Designing a minibinder against an alkylhydroperoxidase

The target is an alkylhydroperoxidase, and the binder is a helical miniprotein of 63 residues. All structures and binding effects described here are computed, and none is measured.

Target sequence: MKPRMIPSAELMPEVVQHIQGLYAAAFKGGVPPSTIALMHLRISQINGCSFCVASGSREALDRKETPERVYSVAAWREAPYYTNAERAALALAEAVTRIADRPDPVSDEVWNEARKYYDEKGMSALLIAIAITNVFNRFNVPLKTVAGTMPAPEQ

Starting binder: MSIEELAESMFDYMLDVVEENGKSSLESLFYFFLEIITVFLPPDKAEEAKRLLREYVEEAERA

In silico complex, binder last:
Amino acid sequence: MKPRMIPSAELMPEVVQHIQGLYAAAFKGGVPPSTIALMHLRISQINGCSFCVASGSREALDRKETPERVYSVAAWREAPYYTNAERAALALAEAVTRIADRPDPVSDEVWNEARKYYDEKGMSALLIAIAITNVFNRFNVPLKTVAGTMPAPEQ
Amino acid sequence: MSIEELAESMFDYMLDVVEENGKSSLESLFYFFLEIITVFLPPDKAEEAKRLLREYVEEAERA
């Protein structure tokens, strides 16, 4: 399998420069890295991005997440492996990802539940992280980026 | 911007995050930066950037 297109060598270094800054800002918001990773996985499943699901799963396992937390995230509502803060973040991530599917897509219930665990800075970081994962998915899916091509970092 | 400058910039962001939030964020941020590189750069540029970023991180961890 091959990707559909290699992105523009002229445009993409500038794009990378701006995206890296956005991720760095999100990591400063007091949201645990594990929560950002769980949202990344769940969003990528919703958007059908196999590259992102594969790379995010490997990242989580390399950080010593239990396998159950990784492979159960699609069923997080029923699974017993997540804290209430993680469940609130996952609900927000799903709702924001599906923003076009209905009017008032992020209900007060979803928002207020997240606000129990995250202050304004934390909520901002969640929204940044959710948005950036959606950017990755919206790049990789149309380009048909092949899953499993990202090497794991050495420890 | 050269690939070397880009990798240096990524490393500078990683140091900022570690300074503010502690070393626990380093591995996760590194993975996300590798993902950015892989998704958005042509393959040869991506390999160069990954190599440089790994070298910077490894040097910092040894210090």

The site is largely helical. The binder's first helix runs along target Q17, Q20, A24 and K28. Its second helix covers a nonpolar patch formed by target V16, I19, Y23, F27, F136 and F139, and reaches the polar H40, E59, D62 and R63. Mutations always refer to the binder, and each variant is compared with the parent sequence, meaning the best design so far.

The binder bearing L29->W/I36->F is predicted to underperform the parent sequence by a wide margin. In the parent, binder L29 rests on target Y23 and F27, while binder I36 sits among target V16, I19, Q20, Y23 and F136. The variant has no reliable pose. Either larger ring could crowd a surface that is already closely packed.

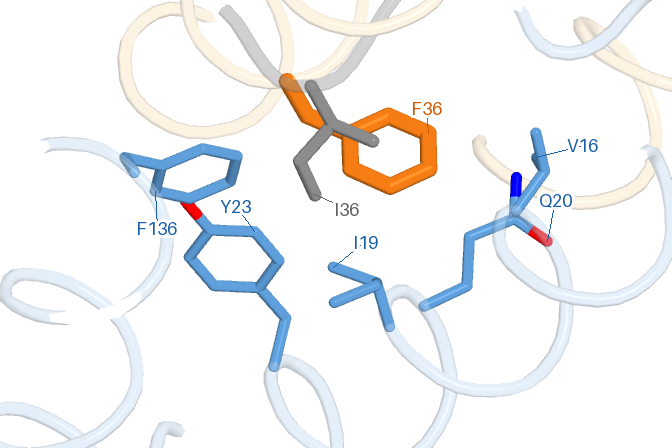
Binder I36->F near target V16, I19, Q20, Y23 and F136, with the old side chain gray, the new one orange and target residues blue. Each close-up shows one of several predicted models, with close polar atoms joined by dashes; the text follows the consensus of the predictions, so the two can differ.

Provided F32->A/E35->R is present, the binder's hold on the target is expected to loosen. Binder F32 lies against target Y23, F27, I36 and H40, and binder E35 hydrogen bonds to that histidine. The model cannot place the variant with confidence. Losing the ring is a plausible cost, but its effect cannot be separated from the charge reversal.

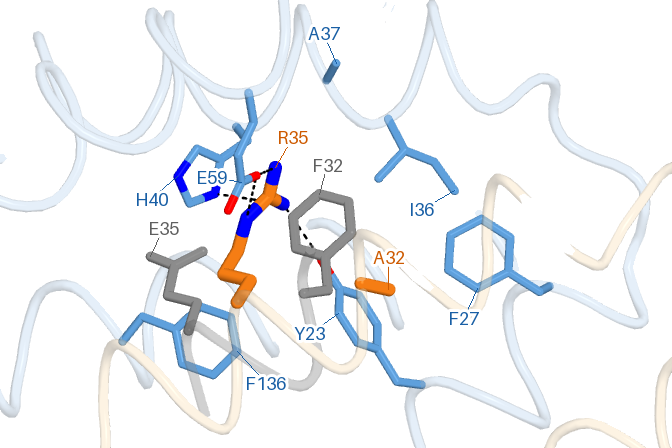
Binder F32->A/E35->R near target Y23, F27, I36, H40 and E59.

Once N21->R/F30->Y/I36->V is made, the binder is predicted to grip far more tightly, and this variant becomes the parent sequence. Binder N21 hydrogen bonds to the backbone of target F27, whereas R21 bonds to the backbone of target K28 and lies along that residue, despite the like charge of target K121 nearby. Binder position 30 has no steady contact either way. Binder V36 keeps the isoleucine's partners with one carbon fewer, which may ease the fit, though no single mutation can be credited.

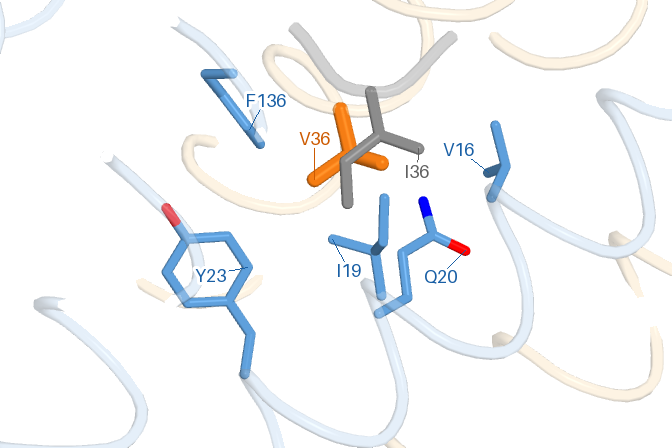
Binder I36->V beside target V16, I19, Q20, Y23 and F136.

The variant carrying D16->Y/L29->I/P43->S falls well short of the parent in predicted binding. Binder Y16 still touches target K28 but cannot form the aspartate's salt bridge. Binder I29 keeps target F27 and adds A24, while neighboring binder S28 loses F27. Binder position 43 stays off the interface. The lost charge pair may contribute, as may the change to a branched side chain that suits helices less well than leucine.

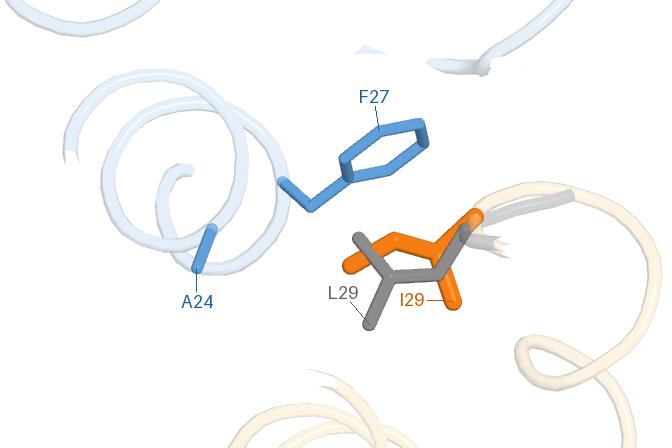
Binder L29->I beside target A24 and F27.

With Y13->Q/V36->K present, the modelled hold weakens sharply. Binder Y13 spans target Q17, Q20, G21 and A24, while glutamine reaches only Q20 and the backbone of G21. Binder K36 leaves target V16, I19, Q20 and Y23 to form a hydrogen bond with H40 and a salt bridge with E59. These polar gains apparently fail to repay the packing lost at both positions.

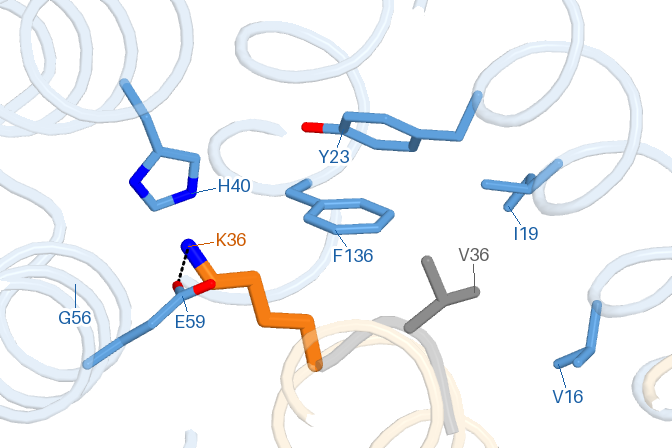
Binder V36->K among target V16, I19, Y23, H40, E59 and F136.

Once M1->I/R21->K/V36->W is made, the expected grip is much looser than the parent's. No dependable pose remains to show what becomes of binder M1 on target P13, E14 and Q17, or of binder R21 on target K28. Tryptophan at binder position 36 is the likeliest culprit, since it is far bulkier than valine and the earlier variant with phenylalanine there also fares poorly.

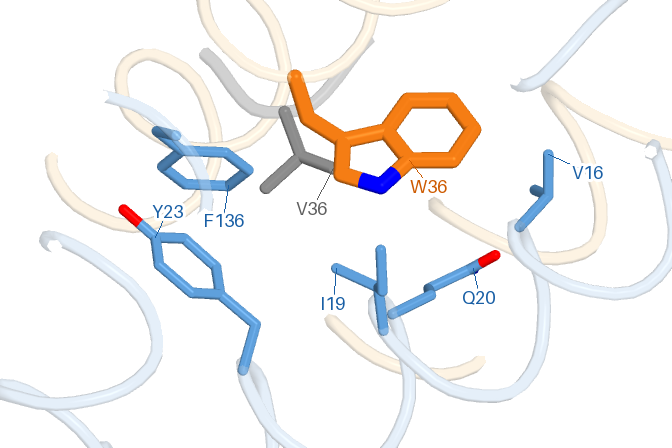
Binder V36->W near target V16, I19, Q20, Y23 and F136.

The binder bearing E20->Y/I37->H is computed to do far worse than the parent. Binder E20 lies against target K28 and pairs with target K121, while binder I37 only grazes target V16 and Q20. The variant's placement is uncertain. Tyrosine removes a charge suited to those lysines, and histidine might disturb the binder's own packing.

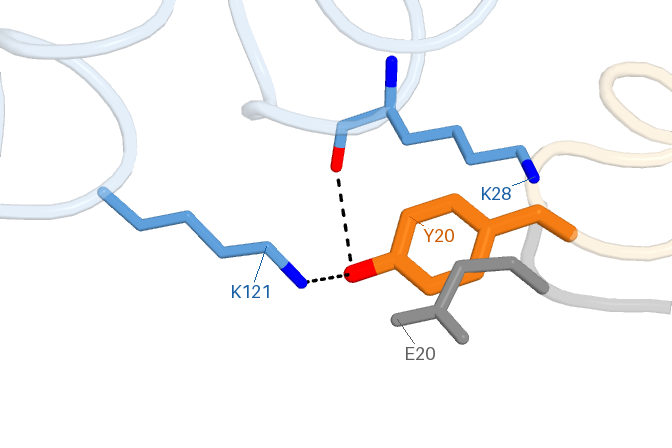
Binder E20->Y near target K28 and K121.

Provided R21->L/F40->Y is present, the predicted hold loosens greatly. The parent's F40 nestles among target M12, V16, I19, V135, F136 and F139, and the variant finds no convincing pose. A hydroxyl would probably be costly to bury in such nonpolar surroundings. Leucine at binder position 21 also lacks a side chain able to hydrogen bond to target K28.

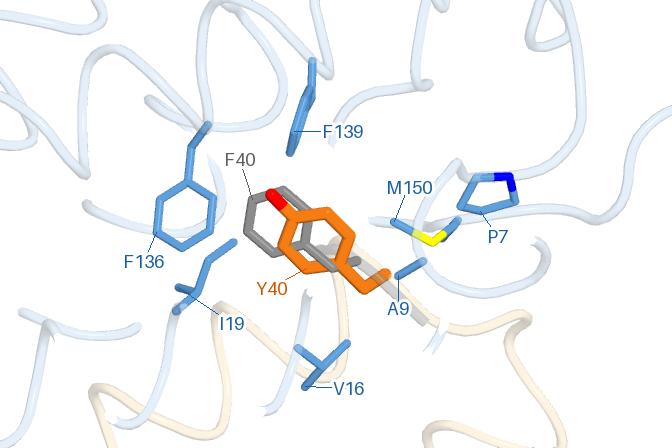
Binder F40->Y near target V16, I19, F136 and F139.

After S28->K/L41->I, the binder is expected to grip much more weakly. Binder S28 fits against target F27 and P33, and binder L41 covers target M12, P13 and V16. The new contacts cannot be read with confidence. A long, positive lysine may be unwelcome near target R63, and isoleucine may not match the shape of leucine.

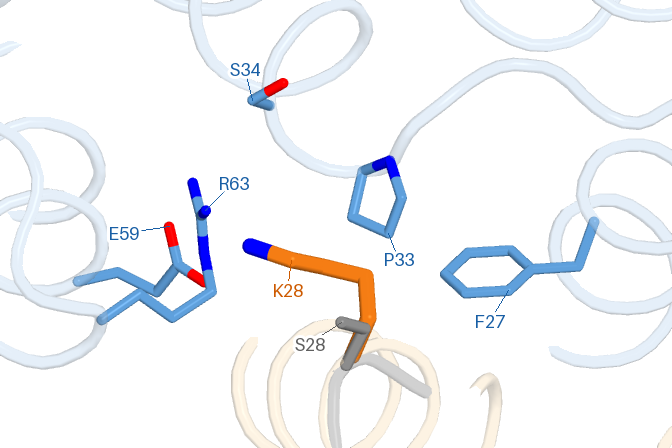
Binder S28->K, laid onto the parent's pose, near target F27, P33, E59 and R63.

The binder bearing Y31->F/E35->Q is predicted to outperform the parent, and both mutations carry forward. Binder F31 lies on target E59, D62 and R63 just as the tyrosine does. Binder Q35 keeps target F136 but loses the hydrogen bond to H40, and binder F32 gains contact with target R63. The contacts alone do not explain the gain, although removing a negative charge near target E59 could help.

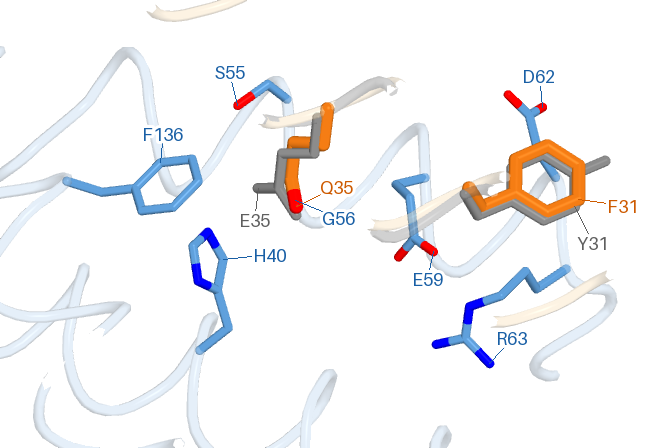
Binder Y31->F/E35->Q beside target H40, E59, D62, R63 and F136.

With M1->A/F31->Y in place, the computed hold slackens considerably. The restored binder Y31 hydrogen bonds to target D62 and reaches M150 and P153, but leaves R63. Binder A1 only brushes target P13 and no longer reaches Q17, which also loses its hydrogen bonds to binder S9 and Y13. A less secure first helix may therefore matter as much as the returning hydroxyl.

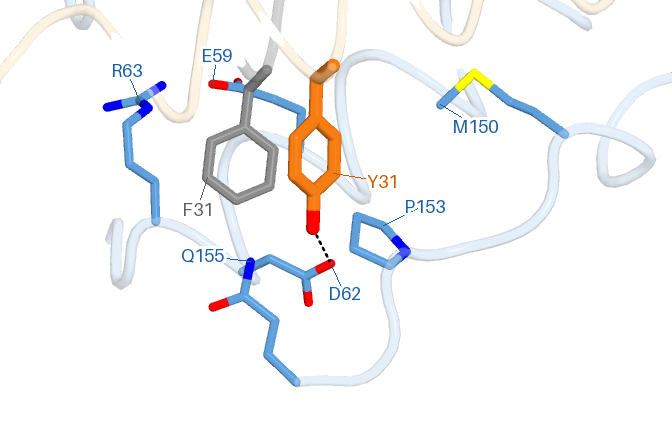
Binder F31->Y beside target E59, D62, R63, M150 and P153.

Once V36->Q/F40->W is made, the modelled grip is far looser than the parent's. Binder V36 and F40 together cover the patch around target I19, and the variant yields no trustworthy pose. Glutamine brings a polar group to this greasy surface and tryptophan brings extra bulk, so either could be responsible.

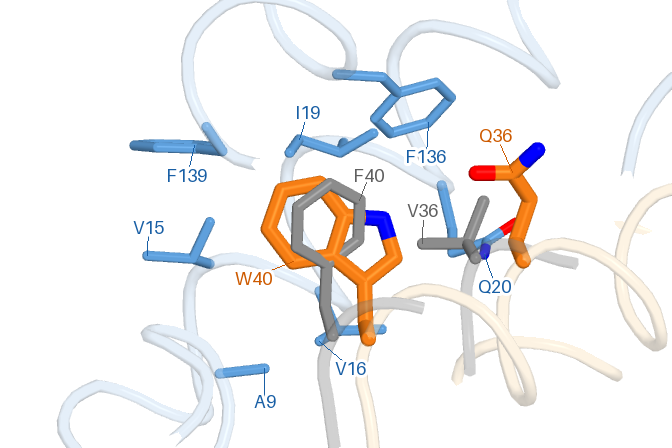
Binder V36->Q/F40->W near target V16, I19, Q20, F136 and F139.

The variant with D16->G/S25->G is predicted to underperform the parent. Binder position 16 gives up its salt bridge to target K28, while position 25 has only a glancing contact with target F27 before and after. Binder F31 also shifts from target D62 and R63 to S55 and M150. Glycine's flexibility could destabilize both binder helices, adding to the cost of the lost charge.

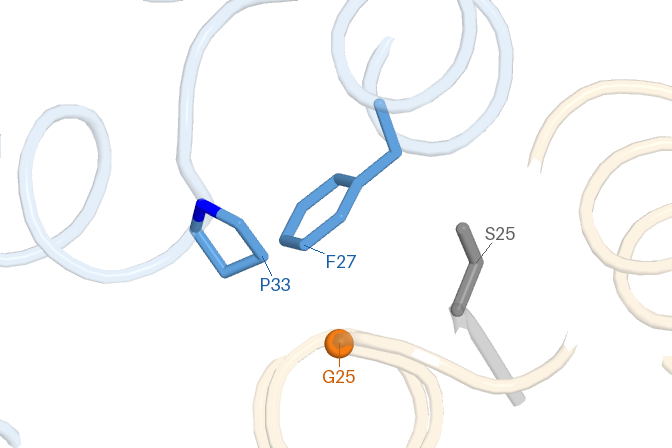
Binder S25->G beside target F27 and P33.

Provided Q35->R/V39->H is present, the hold is expected to tighten, and this variant becomes the parent sequence. Where binder Q35 simply rests on target F136, arginine also hydrogen bonds to target Y23 and H40 and forms a salt bridge with E59. Binder H39 keeps the valine's contacts with target F51 and F136, adds M150 and hydrogen bonds to N140. Both seem to gain polar partners while preserving packing. This suggests that F32->A drives the earlier loss with R35, though the background differs too.

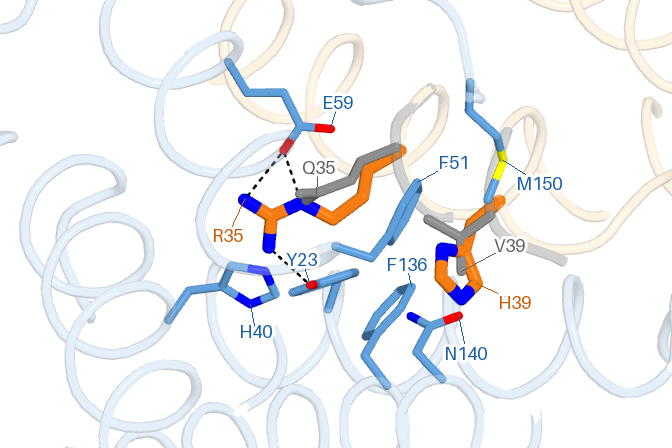
Binder Q35->R/V39->H beside target Y23, H40, F51, E59, F136, N140 and M150.

Once T38->V/F40->L/E47->Q is made, the predicted grip weakens markedly. Binder V38 gains target F51 and P151, and binder Q47 reaches P151 and the backbone of A152, where the old residues contribute little. However, binder L40 loses target M12, and the first helix sheds contacts with target P13 and Q17. The additions at the edge apparently cannot offset these losses.

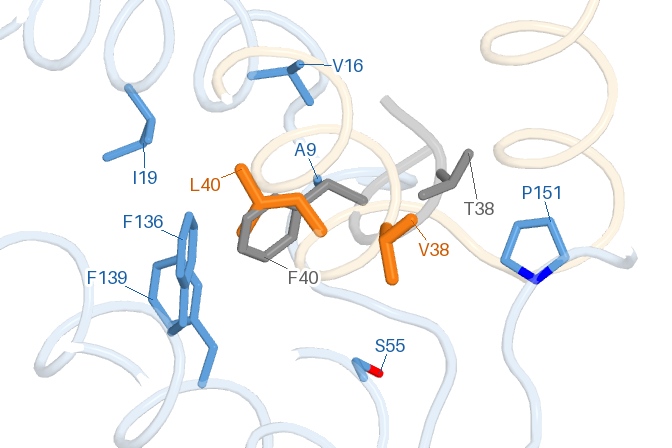
Binder T38->V/F40->L beside target V16, I19, F136, F139 and P151.

The binder bearing S9->N/D16->S/F40->L is predicted to trail the parent by a large margin. Binder N9 loses the serine's hydrogen bond to target Q17, and binder S16 drops what is by now a faint contact with target K28. Binder L40 again misses target M12. The pose shifts, and binder M1 and L6 also leave target Q17. The recurring loss suggests that leucine underfills the space that phenylalanine occupies, although it is never tested alone.

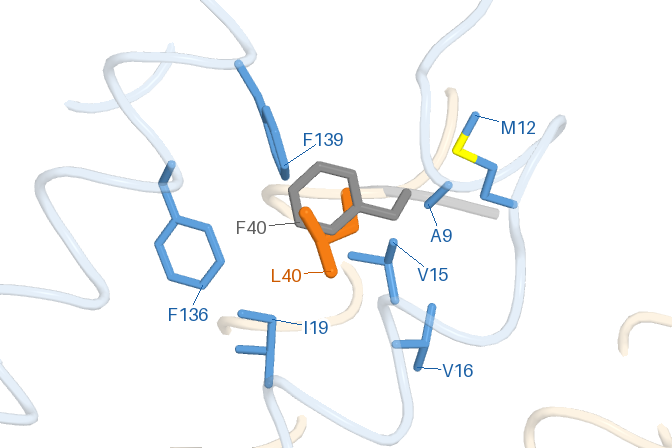
Binder F40->L beside target M12, V16, I19, F136 and F139.

The best design overall carries N21->R/F30->Y/Y31->F/E35->R/I36->V/V39->H relative to the start. It is predicted to bind far better than the starting binder, with a confidently modelled interface.

Final binder: MSIEELAESMFDYMLDVVEERGKSSLESLYFFFLRVITHFLPPDKAEEAKRLLREYVEEAERA

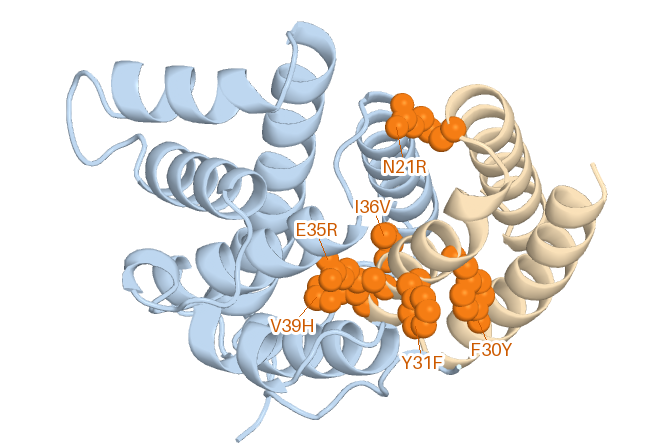
The whole final complex, with the target pale blue, the binder pale orange and side chains that differ from the start as orange spheres.

The predictions favor a closely fitted nonpolar center, with the caveat that every mutation is tested alongside others. On the patch around target V16 and I19, they favor a small aliphatic residue, preferably valine, at binder position 36 and phenylalanine at 40. Variants with aromatic or polar residues at 36, or with tyrosine, tryptophan or leucine at 40, all fare poorly. Binder F32 and L29 are worth keeping against target F27, along with a small residue at binder position 28 and leucine at 41.

Beside that center, the predictions favor side chains that both pack and hydrogen bond: arginine at binder position 35 for target Y23, H40 and E59, and histidine at 39 for target F51 and N140. Binder position 31 appears to need no hydroxyl on its ring. Along the first helix, the favored designs keep binder M1, S9 and Y13 around target Q17, and binder D16, E20 and R21 near target K28 and K121. Avoid putting glycine in the helices or trading central packing for new contacts at the rim.